Our target was a bacterial 4-vinyl reductase (4VR) domain-containing protein, or possibly one domain of it: MAIFKAYSSNVEVNGETVLSVVNGVGVFKKQSIDILAKNGINDPKPGEWYSQQAWLDSFKEISEKIGAKTLNVIGKAIPANAKFPPDIDNIDKGLSAIDMAYHMNHRGGEIGHYTYTKTGDNSGKMVCTNPYPCEFDMGIIEAMAERFLPSDSIMVTVEHTDSHVCRKTGAESCTYVITW

We began with this 76-residue minibinder: RSERERVAERIEAYARENPFSPRQRRTLDRLAEAFFSGDLAALRRIQREARSNPELRPFARRIRQLIAFLERLRRQ

The site centered on a target loop bearing two hydrophobic residues, I154 and M155, with acidic E146, D152 and E159 nearby. The binder faced it with helices 1 and 4. Every structure and ranking here came from computation, and nothing was measured. Each step mutated the best design so far, and mutations were kept only if the result ranked better.

The first step made R62->Y, Q65->V and F69->W in helix 4. R62 had hydrogen-bonded to the target's D152 backbone and rested against I154, while Q65 and F69 had touched target M155. The variant ranked far worse. It had no reliable predicted placement on the target, and the blame could not be divided among the mutations.

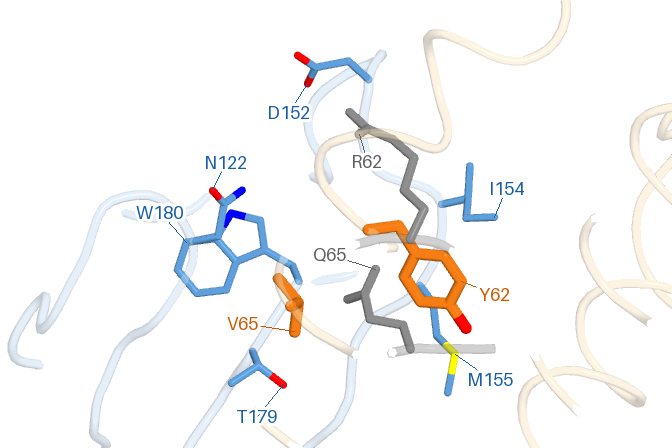
Binder R62->Y and Q65->V, with old side chains in gray and new ones in orange, near target D152, I154 and M155 in blue. In every panel, a dashed line is a polar contact in that particular model; the discussion ignores those that don't recur across predictions.

Next came Q65->F alone, putting an aromatic ring where glutamine had met target M155. This ranked far worse than the start. With no dependable model of the complex, we could only suspect that the spot preferred a slimmer or more polar side chain.

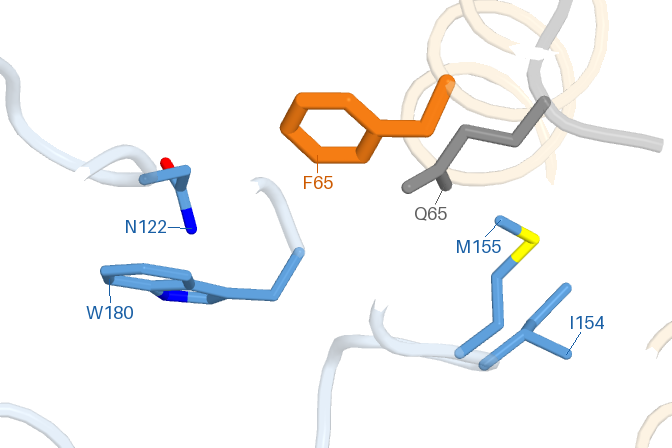
Binder Q65->F with target N122, I154, M155 and W180.

The following step paired E3->P in helix 1 with F69->K. E3 had only grazed target M155 and V156, whereas F69 had lain against M155. The pair ranked worse, and its position on the target was uncertain. Proline may have disturbed the helix, or charged lysine may have been a poor neighbor for methionine.

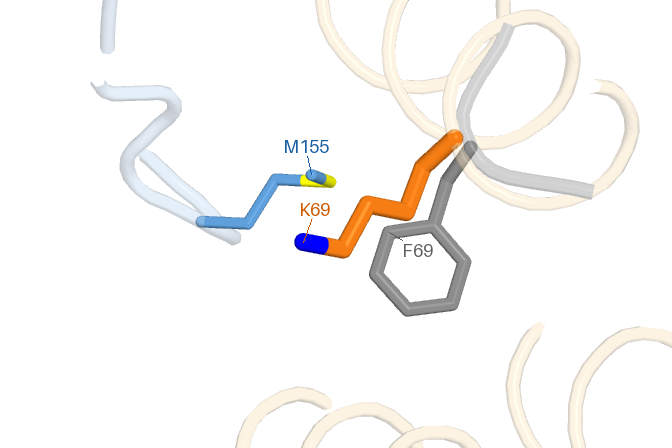
Binder F69->K beside target M155.

Then F69->M exchanged the ring against target M155 for a flexible, still hydrophobic chain. The result ranked far worse, without a convincing bound arrangement. Hydrophobicity alone was apparently insufficient here, and phenylalanine's broad, rigid face may have mattered.

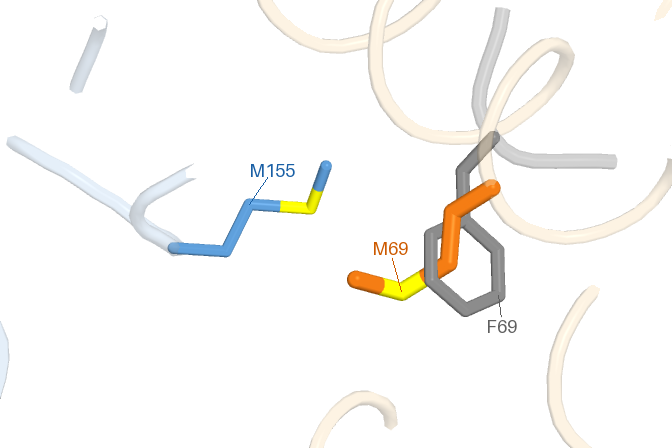
Binder F69->M beside target M155.

Still in helix 4, L66->A shortened a leucine that had touched target I154, and R72->Y replaced an arginine that had formed a salt bridge with target E159. Together they ranked far worse. No new contacts could be trusted, but losing either the hydrophobic cover or the charge pair could have been responsible.

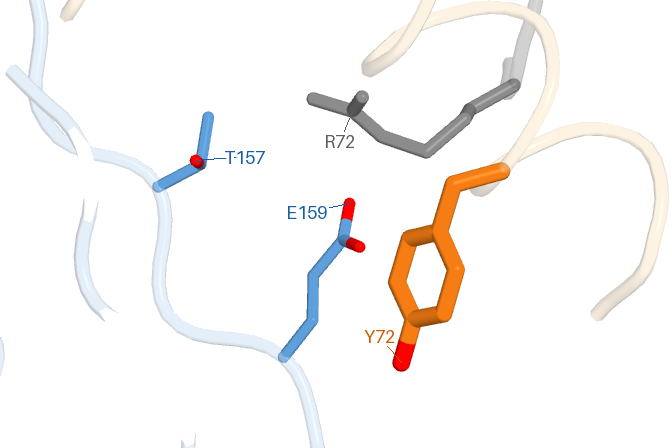
Binder R72->Y near target T157 and E159.

In helix 1, R10->N replaced an arginine that had made a salt bridge with target E146 and leaned on L149 and I154. This ranked better and became the best design so far. Asparagine stayed against I154 and hydrogen-bonded to both its backbone and E146, while binder R6 came into contact with E146. The short amide's bond to the loop backbone plausibly made up for the lost salt bridge.

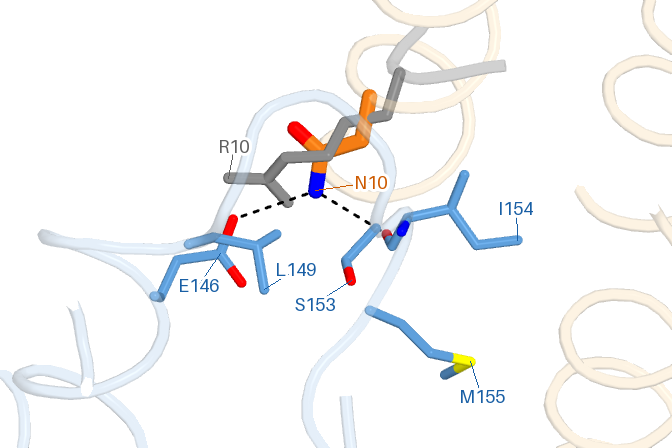
Binder R10->N with target E146, L149 and I154.

With N10 in place, Q65->F was tried again at the glutamine touching target M155. It ranked far worse, and the complex could not be modelled with confidence. The change in helix 1 had evidently not made a ring acceptable here.

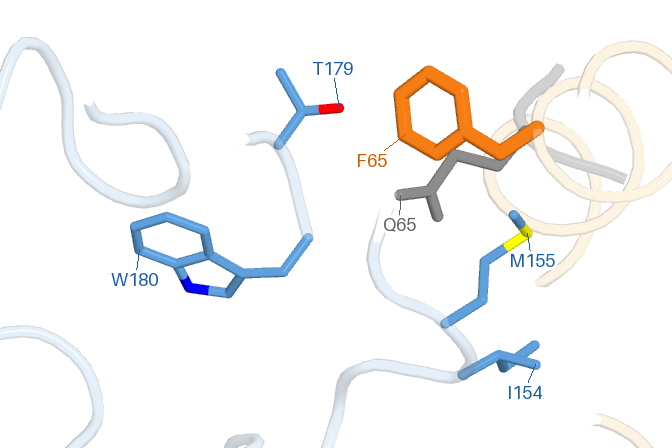
Binder Q65->F with target I154, M155, T179 and W180.

The next mutation, E17->R, reversed the charge of a helix 1 residue that had just brushed target S151. The design ranked better, so R17 was carried forward alongside N10. The arginine settled against S151. Trading a negative charge for a positive one probably also suited this acidic region, although no new salt bridge appeared.

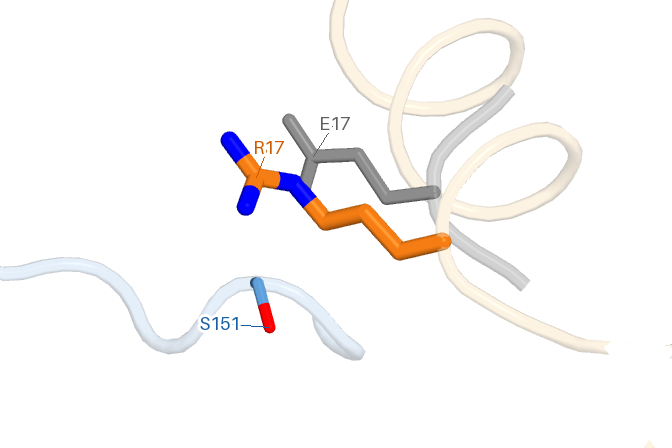
Binder E17->R beside target S151.

R6->I and R62->F then made two arginines hydrophobic. R6 had touched target E146, and R62 had contacted target I154 and the D152 backbone. This combination ranked far worse and gave no credible pose. Neither new side chain could offer a charge or a hydrogen bond, which may have been costly at either position.

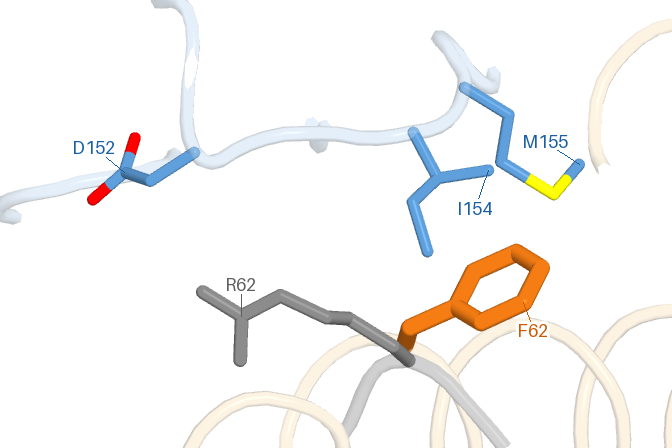
Binder R62->F with target D152, I154 and M155.

Another step combined R6->K, R17->Y and L66->Q, at residues that had touched target E146, S151 and I154, respectively. The ranking was far worse, and the placement unresolved. A polar glutamine against hydrophobic I154 was one plausible cause, though the other mutations could not be excluded.

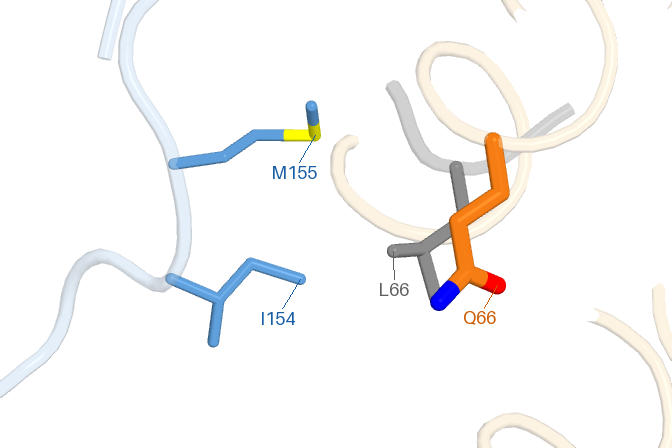
Binder L66->Q near target I154 and M155, with the variant laid onto the earlier design's pose.

After that came E3->Y in helix 1 and D29->A in helix 2, where neither residue had been in steady contact with the target. The variant ranked better, and both mutations were kept. Y3 lay against target M155, while A29 made no lasting contact. Binder Q65 gained hydrogen bonds to target T157 and the backbones of M155 and T179, although target E146 lost its contact with binder R6 and its hydrogen bond to N10. Extra cover for M155 was a likely benefit, but removing negative charge could also have helped.

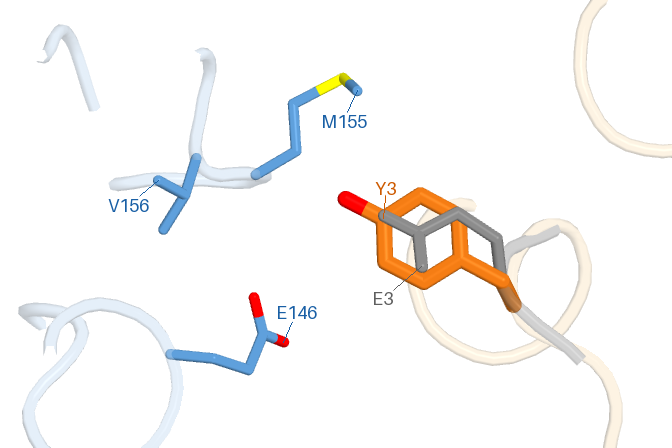
Binder E3->Y with target E146, M155 and V156.

The next step introduced I11->E in helix 1, F69->V in helix 4 and Q76->D at the binder's tail. I11 had rested on target I154, F69 on target M155, and Q76 had scarcely reached the target's K69. It ranked far worse, leaving no trustworthy contacts to inspect. An acid against I154, or a smaller side chain against M155, could have spoiled the hydrophobic center.

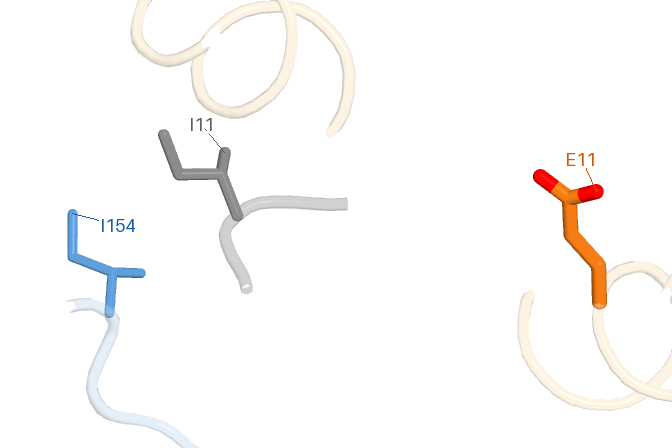
Binder I11->E beside target I154, with the variant superimposed on the earlier design's pose.

Then the reversal N10->R arrived with R23->A in helix 2 and R62->H. N10 and R62 had both touched target I154, hydrogen-bonding to the backbones of I154 and D152, respectively; R23 had had no regular partner on the target. This set ranked better and became the best design so far. R10 recovered its salt bridge to E146 and contact with L149, and now also held the I154 backbone bond. H62 preserved its predecessor's contacts, and A23 stayed out of the interface.

Elsewhere, binder F35 reached target M155, and binder R61 hydrogen-bonded to target N122 and the D152 backbone. In exchange, binder R17 stopped packing against S151, and Q65 lost its bonds to target T157 and T179. Arginine at position 10 may now have combined its own advantages with asparagine's, but no single mutation could be credited.

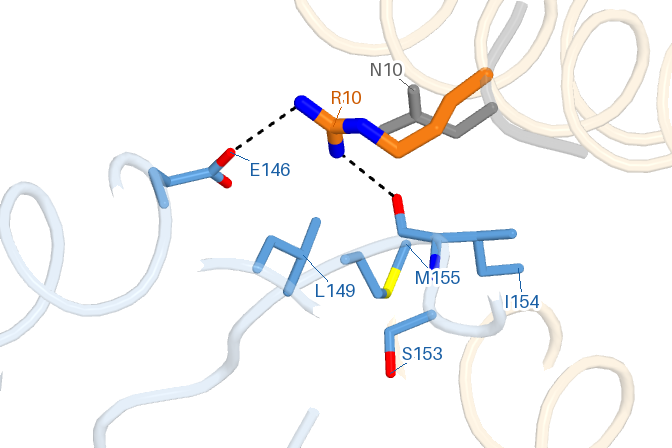
Binder N10->R with target E146, L149 and I154.

On this background, Q65->F replaced a glutamine that both touched target M155 and hydrogen-bonded to its backbone. The design ranked far worse. Here the ring could be seen against target M155, T179 and W180, but the backbone bond was gone, as was binder R61's hydrogen bond to target N122. Added packing apparently could not replace polar anchoring, consistent with the earlier phenylalanine results.

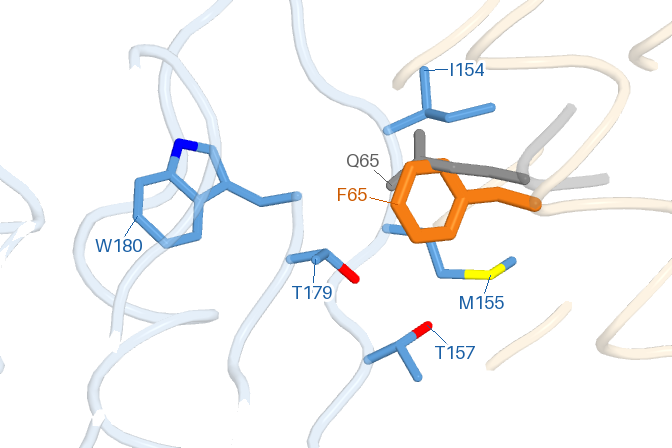
Binder Q65->F with target M155, T157, T179 and W180.

R10->M put an uncharged chain where arginine had engaged target E146, L149 and I154. It ranked far worse. Methionine retained only the packing against I154, while binder F35 left M155 and Q65 lost its backbone bond. Other binder residues gained contacts without rescuing the design: Y3 bonded to the target's V156 backbone, R6 formed a salt bridge with E146, and Y14 touched I154. Position 10 probably needed a hydrogen-bond donor, which both arginine and asparagine supplied.

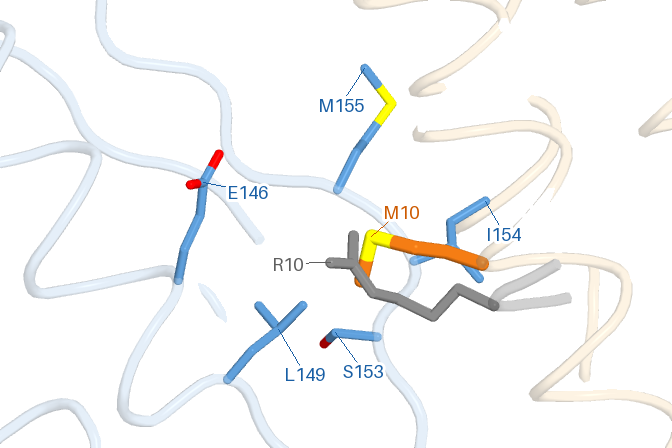
Binder R10->M with target E146, L149 and I154.

The best design overall therefore carried E3->Y, E17->R, R23->A, D29->A and R62->H, with arginine restored at position 10. It ranked far better than the start, and its interface was predicted with confidence.

Its sequence was: RSYRERVAERIEAYARRNPFSPAQRRTLARLAEAFFSGDLAALRRIQREARSNPELRPFARHIRQLIAFLERLRRQ

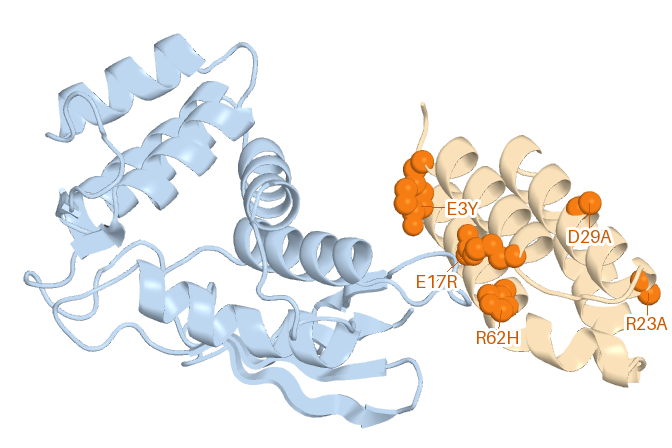
The whole final complex, with the target in pale blue, the binder in pale orange and side chains that differ from the start as orange spheres.

So what did this target want from a binder? The predictions favored hydrophobic cover for its loop: binder I11 and L66 against I154, and binder Y3, V7, F35 and F69 around M155. They also favored side chains that could hydrogen-bond to that loop's backbone. In the final model, binder R10 reached I154, R17 reached S151, R61 and H62 reached D152, and Q65 reached M155. Around this center, binder arginines 10, 61 and 72 paired with target E146, D152 and E159, respectively.

The clearest things to avoid, according to the predictions, were phenylalanine at binder position 65 and methionine at 10 or 69, each tested alone. Tyrosine or phenylalanine at 62, small or polar residues at 66, and an acid at 11 were also suspect, though tested only in combinations. The favored design covered the loop's hydrophobic side chains while keeping polar partners for its backbone.